Changing a minibinder against a bacterial SiaC family protein

The target is a bacterial SiaC family regulatory phosphoprotein domain-containing protein: MDNLIIEATRSSPAIQFDADRHYLSICGESYPENAAAFYAPVFAWLKAFLAGLNDPATAVQVNLEIRYLNSSSTKVMLNFLDLLEQAAQDGKQIRVHWFYDPDNEAVLECGQDFSEELQALTFKLVEKG

The starting binder has 77 residues: RLSKMKYFIIFIRAFPKLILGNVPPSDVVKRLKKAFKKRGINIEKLTEEEYRKKLAEHPDIVNDDFSDFGDFSDFNQ

Here is the predicted structure of the unmutated complex.
Amino acid sequence: MDNLIIEATRSSPAIQFDADRHYLSICGESYPENAAAFYAPVFAWLKAFLAGLNDPATAVQVNLEIRYLNSSSTKVMLNFLDLLEQAAQDGKQIRVHWFYDPDNEAVLECGQDFSEELQALTFKLVEKG
Amino acid sequence: RLSKMKYFIIFIRAFPKLILGNVPPSDVVKRLKKAFKKRGINIEKLTEEEYRKKLAEHPDIVNDDFSDFGDFSDFNQ
């Protein structure tokens, strides 16, 4: 399947999803005027990628480096993590790294609270150095 | 004690169709605290389980206190 590449803007993150490398990255700030419209292709890609992920030995790395989330983007990100959690419960090997700046308490707190919603999914808080 | 983000997550899980605007989650929580205060409930004194129960008991909050929160836009969900 094709990769999903979306360039960052001031209000929306960069999306870099690589199907062949099993590497998914979201990086930047998220307060798009229309979160549903921005993230619709992200969810469509993810659902197709997970559906095609049949080898239980294949590991997927997901890197989330989001410096700010408005309320609509926070809901979207929780739904994104819920999809990964369901895939992990189904036996797929998925690792999520949530990057945070130590000076950014809101992002750290968000990652901590997101981690509490997850059971099967490997979710690691990573301090940016 | 519940973080602001934890209040927010529990709230959006209780009302998954709620339309959200371009505001921080903390502003949503401030409005939620005020909505409960109007009903005589201080959610800051509740346990997580009591808060979940109060949300389930008060579906009126969505229509009464959050109806004007989001602009019409399918994209703000």

The target site includes a loop with Tyr68 and Asn70, a helix with Ser71, Ser72, Thr74, Lys75, Leu78 and Asp82, and an acidic helix with Glu109, Asp113, Glu116 and Glu117. The binder meets it mainly through its first helix and the following loop. All structures here are predictions, and the outcomes are computed from them, not measured. Each design changes the template, meaning the best binder so far, and is compared with it.

What does Leu18Ala/Val23Ala do to the starting binder?

Prediction: The modelled interface deteriorates sharply. Both loop residues made backbone hydrogen bonds, Leu18 to target Lys75 and Val23 to target Ser71, and the design has no reliable pose. Alanine keeps those backbone groups, so the larger side chains may help shape the loop.

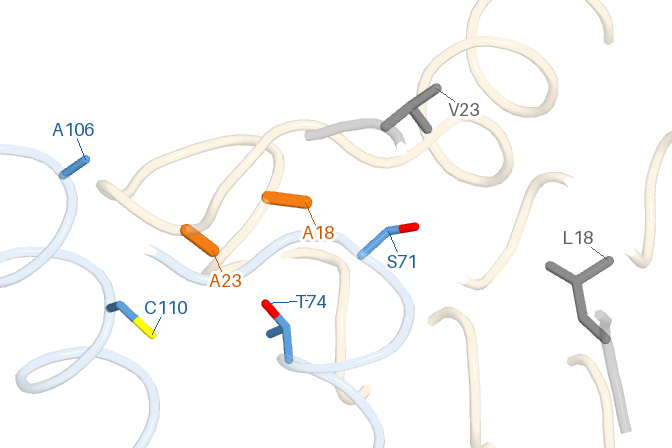
Leu18Ala/Val23Ala on the template's pose near target Ser71 and Thr74, with old side chains gray, new ones orange and target residues blue. Each close-up shows one of several predicted models, with close polar atoms joined by dashes; the text counts only contacts that most of the models share.

How does Lys6Tyr/Gly21Tyr/Pro25Thr fare?

Prediction: Predicted binding is greatly reduced, and the binder's placement becomes uncertain. Tyrosine cannot replace the salt bridges from Lys6 to target Glu116 and Glu117. Flexible Gly21 and rigid Pro25 both contacted target Ser71, so altered backbone geometry may also contribute.

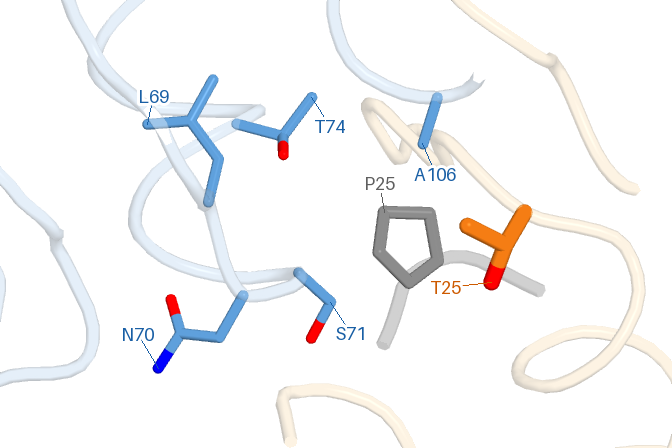
Pro25Thr on the template's pose, near target Asn70 and Ser71.

What follows from Leu20Val/Phe75Glu?

Prediction: The pair is predicted to be very damaging, leaving no dependable pose. Leu20 lay against target Ser71, Ser72 and Lys75, while binder Phe75 had no stable contact. Valine's shorter reach is a plausible but unisolated cause.

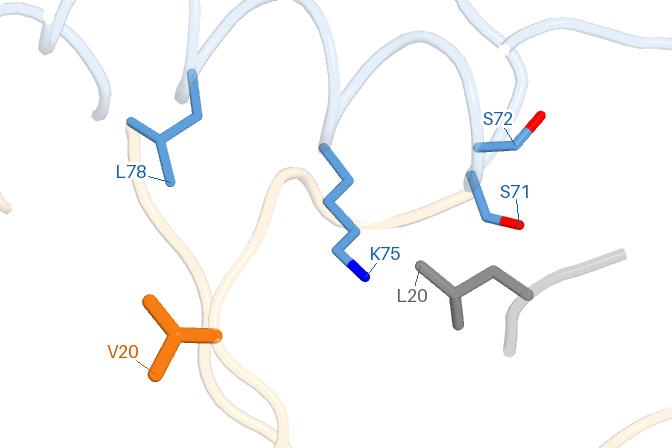
Leu20Val on the template's pose, near target Ser71, Ser72 and Lys75.

What about Val23Asp/Phe75Asp/Asn76Asp?

Prediction: The modelled interface deteriorates severely, with no clear docking. Val23 bonded to target Ser71; in the binder's tail, Asn76 grazed target Glu33 and Phe75 had no steady partner. Three added negative charges may suit this acidic target poorly.

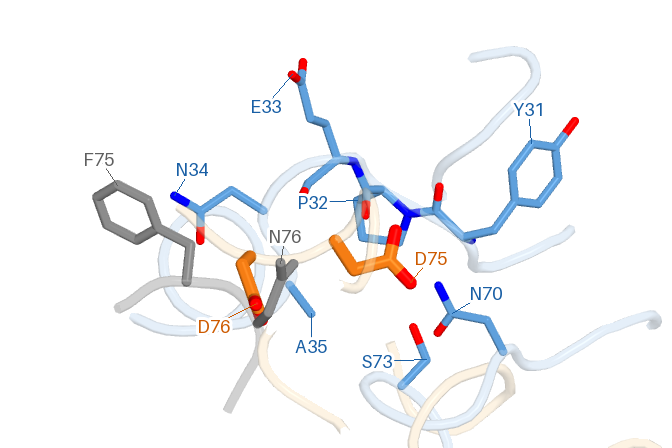
Phe75Asp/Asn76Asp on the template's pose, near target Tyr31, Pro32 and Glu33.

How does Ser3Glu/Asn22Met/Phe75Glu compare?

Prediction: Predicted binding is much reduced, and the pose shifts. Ser3 hydrogen-bonded to target Asp113, whereas Glu3 sits near the like-charged target Glu117. Met22 trades a hydrogen bond with target Asn70 for a backbone bond to Tyr68 and packing against Tyr68, Leu69, Ala106, Val107 and Cys110. Binder Glu75 only brushes target Arg10. The new packing apparently cannot offset the losses.

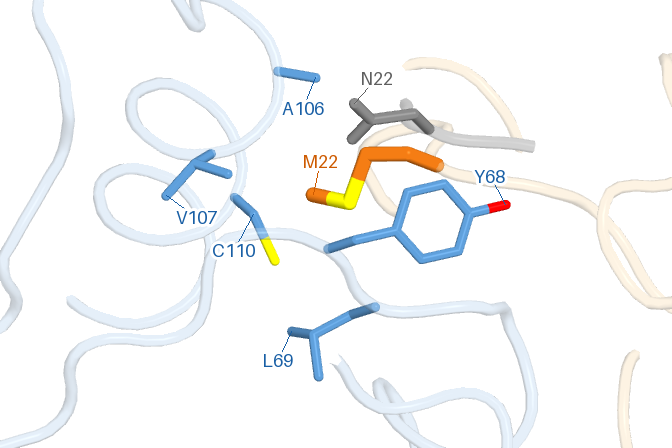
Asn22Met near target Tyr68, Leu69 and Val107, with the old binder laid onto the new pose.

What does Pro24Asp do alone?

Prediction: The modelled interface improves. This loop proline only grazed target Tyr68 and Ser71, whereas aspartate hydrogen-bonds to Tyr68. A carboxylate is a good partner for a tyrosine hydroxyl, which probably explains the gain. This design becomes the template.

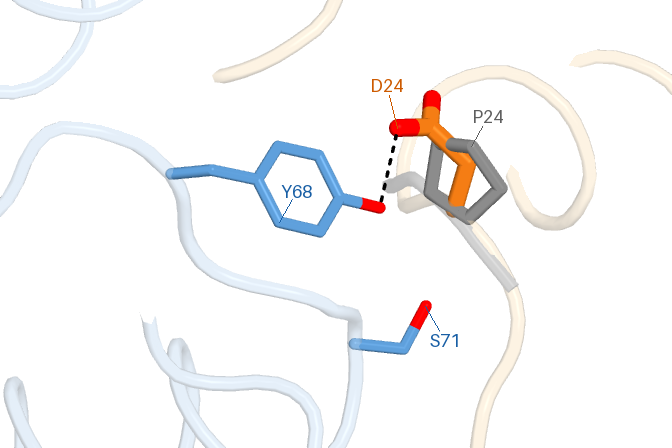
Pro24Asp beside target Tyr68 and Ser71.

What is the effect of Phe8Tyr/Arg13Ile/Leu18Phe?

Prediction: The set is predicted to be highly damaging, with no reliable pose. In the first helix, Arg13 rested on target Leu78 and formed salt bridges with Asp82 and Glu117, which isoleucine cannot make. Disturbing Phe8, against target Ser71 and Thr74, or Leu18, bonded to target Lys75, may also matter.

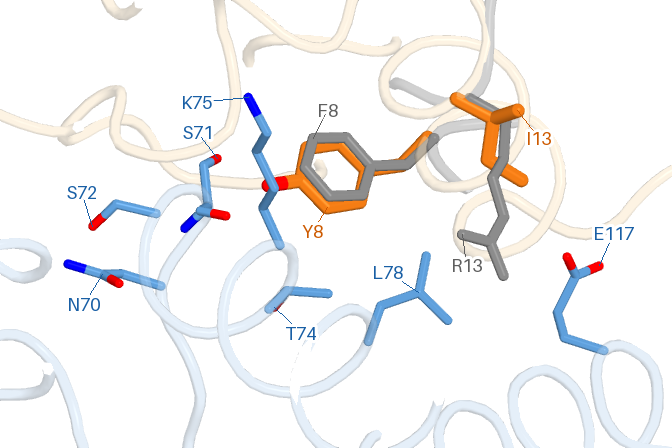
Phe8Tyr/Arg13Ile on the template's pose, near target Thr74, Leu78 and Glu117.

What happens with Lys17Asp/Pro25Ile?

Prediction: Predicted binding is improved. In the binder's second helix, Ile25 packs against target Ser71 and Thr74, where proline met Asn70 and Ser71. Residue 17 only skims target Lys75 with either charge. Elsewhere, binder Asn22 gains hydrogen bonds to target Glu33 and the Tyr31 backbone, while binder Ser3 loses its packing with target Glu109. The loop may be settling better, though neither change can be credited alone. Both are carried forward.

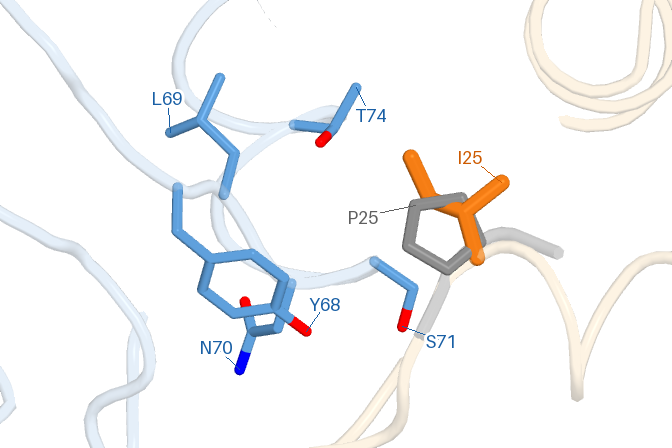
Pro25Ile beside target Asn70, Ser71 and Thr74.

How does the template respond to Met5Arg/Asn22Glu/Glu44Asp?

Prediction: The modelled interface deteriorates greatly. Arg5 gains a salt bridge to target Asp113 but loses methionine's contact with Thr74. Glu22 gives up the hydrogen bonds to target Tyr31 and Glu33 and puts negative charge beside Glu33, a likely source of repulsion. Binder Gly21 also loses its bond to target Ser71, while residue 44 still has no steady contact.

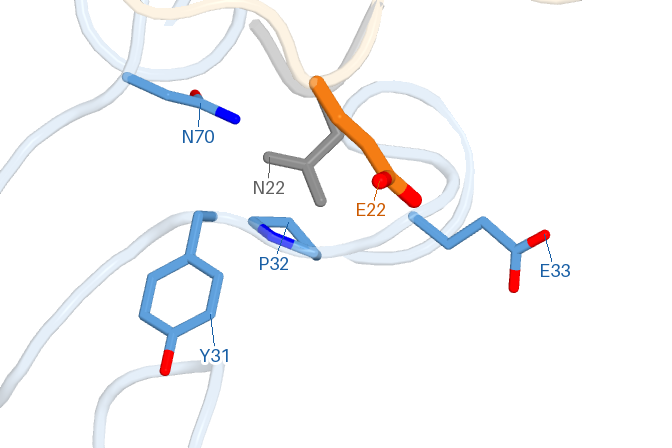
Asn22Glu among target Tyr31, Glu33 and Asn70.

What does Asp24Asn do?

Prediction: Predicted binding is reduced. The hydrogen bond to target Tyr68 disappears, and asparagine, like the original proline, only grazes Tyr68 and Ser71. Since the amide is about the size of aspartate, the charged group's strength as an acceptor probably matters.

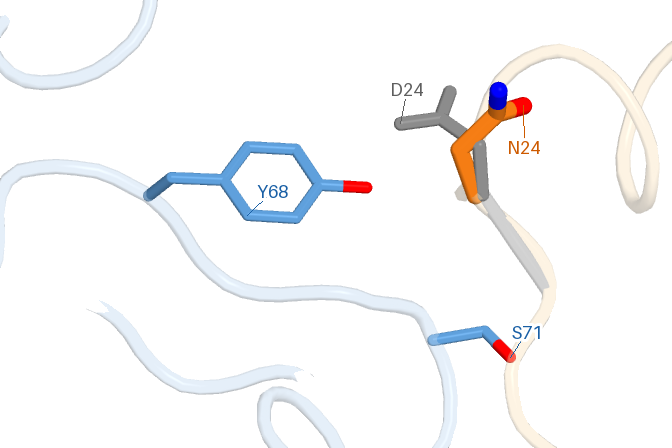
Asp24Asn beside target Tyr68 and Ser71.

And Pro16Trp/Ile25Leu?

Prediction: This pair is predicted to be severely damaging, and docking becomes uncertain. The Pro16 backbone bonded to target Lys75, and Ile25 sat against target Ser71 and Thr74. Losing proline's constraint could loosen the loop, or leucine's different branching could fit poorly.

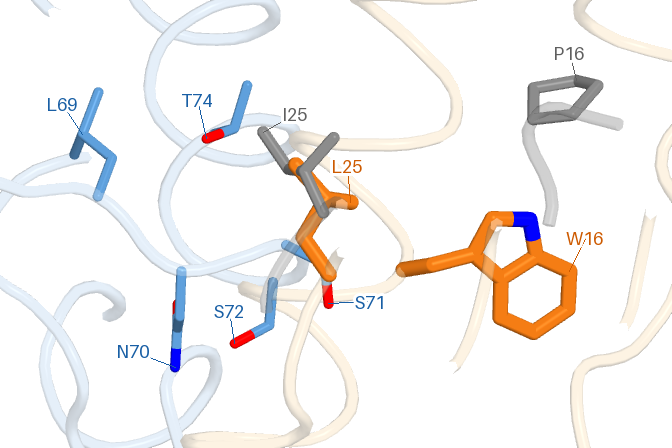
Pro16Trp/Ile25Leu on the template's pose, near target Ser71 and Thr74.

What comes of Lys6Asn/Leu20His/Asp71Tyr?

Prediction: Predicted binding is sharply reduced, without a trustworthy pose. Neutral Asn6 cannot form lysine's salt bridges to target Glu116 and Glu117, and His20 is more polar than the leucine that covered target Ser71, Ser72 and Lys75. Either could contribute; binder Asp71 had no stable contact to lose.

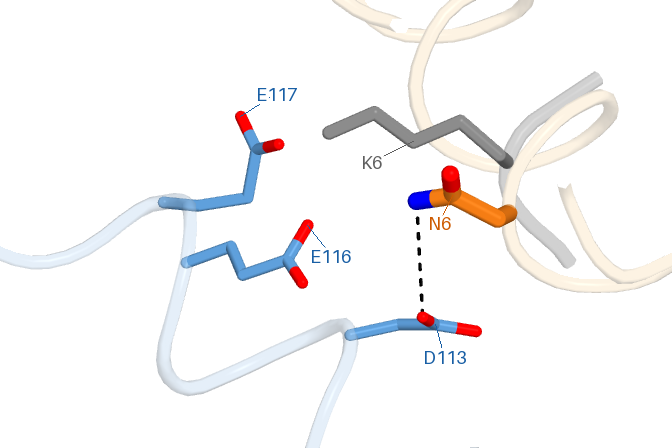
Lys6Asn with target Asp113, Glu116 and Glu117.

How does Leu18Glu/Asp24His/Val28Ser fare?

Prediction: The modelled interface deteriorates heavily, and no convincing pose emerges. The carboxylate that bonded to target Tyr68 is gone. Leu18, backbone-bonded to target Lys75, and Val28, lightly touching target Ser71, both turn polar, which may unsettle the binder locally.

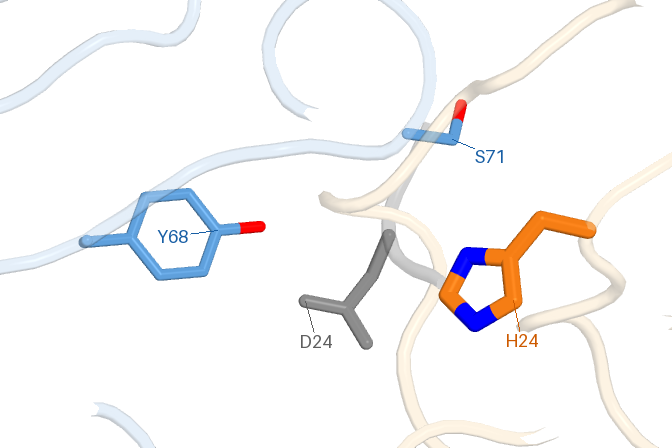
Asp24His on the template's pose, near target Tyr68 and Ser71.

What results from Phe8Met/Leu20Phe/Asp60Glu?

Prediction: The combination is predicted to be advantageous. Phe20 covers the same target residues as leucine, Ser71, Ser72 and Lys75, perhaps more fully with its broad ring. Met8 keeps contact with target Ser71 but not Thr74, and residue 60 has no steady contact either way. Target Thr74 now meets binder Ile12 and loses Ile25. Binder Asp24 adds packing against target Tyr68 and a backbone bond to Ser71, as binder Gly21 loses its own bond to that serine. The three changes share the credit and enter the template.

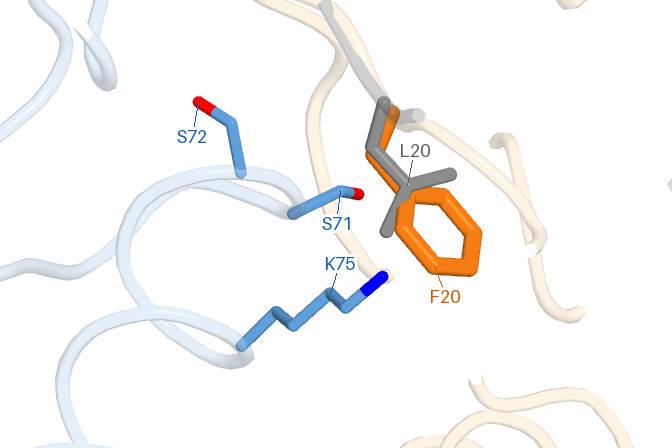
Leu20Phe beside target Ser71, Ser72 and Lys75.

What about Val23Ile?

Prediction: The change is predicted to be tolerated, with modelled binding essentially unchanged. Both residues hydrogen-bond to target Ser71 through the backbone, so the extra carbon seems to add little. The template keeps valine.

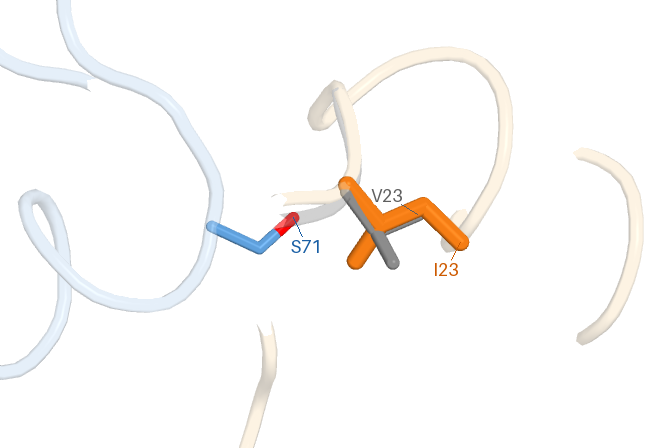
Val23Ile beside target Ser71.

How does Met8Thr/Phe20Val/Val23Asn compare?

Prediction: Predicted binding is greatly reduced, with no dependable placement. All three original residues contacted target Ser71. Smaller side chains at 8 and 20 may leave gaps, and polar Asn23 may support the loop less well than valine or isoleucine.

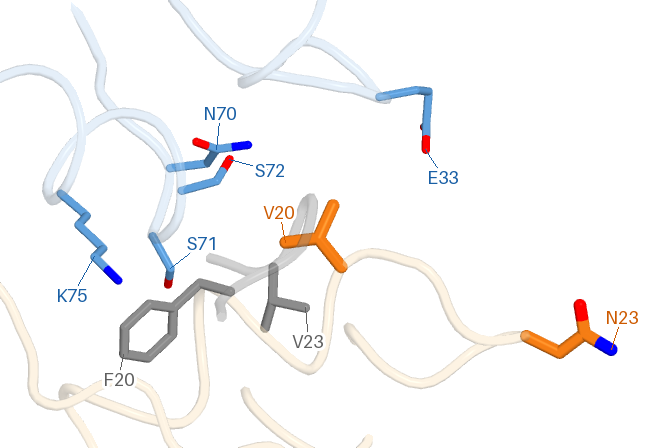
Phe20Val/Val23Asn on the template's pose, near target Ser71, Ser72 and Lys75.

What is the effect of Lys6Val/Asn22Trp?

Prediction: The modelled interface deteriorates drastically, leaving the pose uncertain. Valine cannot make the Lys6 salt bridges to target Glu116 and Glu117, and bulky tryptophan is unlikely to reproduce the Asn22 hydrogen bonds to target Tyr31, Glu33 and Asn70.

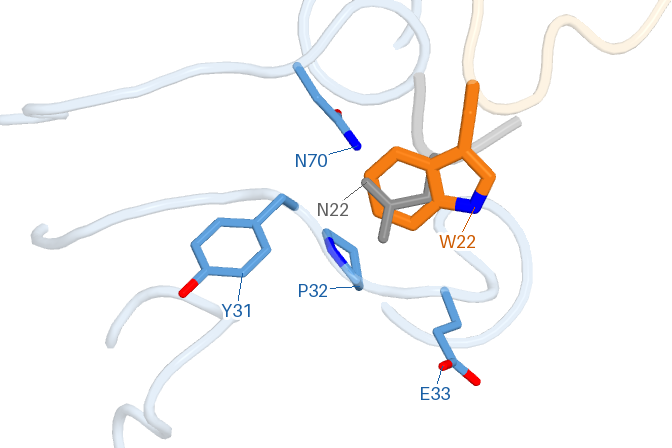
Asn22Trp with target Tyr31, Glu33 and Asn70.

The best design carries Phe8Met/Lys17Asp/Leu20Phe/Pro24Asp/Pro25Ile/Asp60Glu, and its predicted binding is greatly improved over the start: RLSKMKYMIIFIRAFPDLIFGNVDISDVVKRLKKAFKKRGINIEKLTEEEYRKKLAEHPEIVNDDFSDFGDFSDFNQ

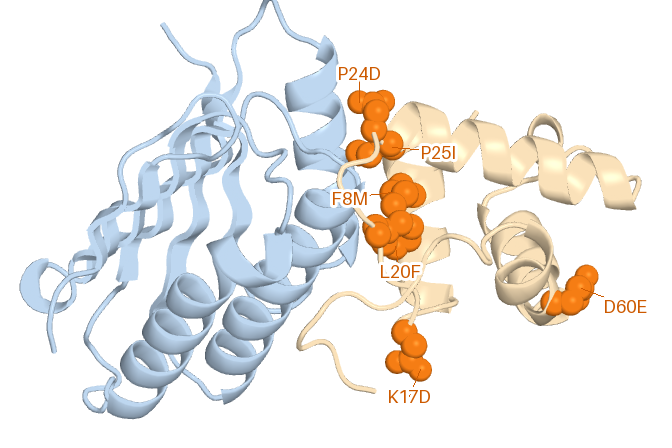
The final complex, with the target pale blue, the binder pale orange and changed side chains as orange spheres.

The predictions favor a binder helix combining positive charge with nonpolar packing. Lys6 and Arg13 pair with target Glu116, Glu117 and Asp82, while binder Met5, Ile9 and Ile12 cover the surface around target Thr74, Leu78, Cys110 and Phe114. These roles rest mainly on contacts, since none of these positions is changed alone.

In the binder's loop, the clearest preference is aspartate at 24, facing target Tyr68. The models also favor a compact, neutral hydrogen-bonding residue at 22, a large hydrophobic one at 20, and valine or isoleucine at 23, with backbone bonds to target Ser71 and Lys75 preserved. Judging from combined changes, they disfavor removing the charges at 6 and 13, placing acids beside target Glu33 or Glu117, and making binder positions 18, 20 and 23 smaller or polar.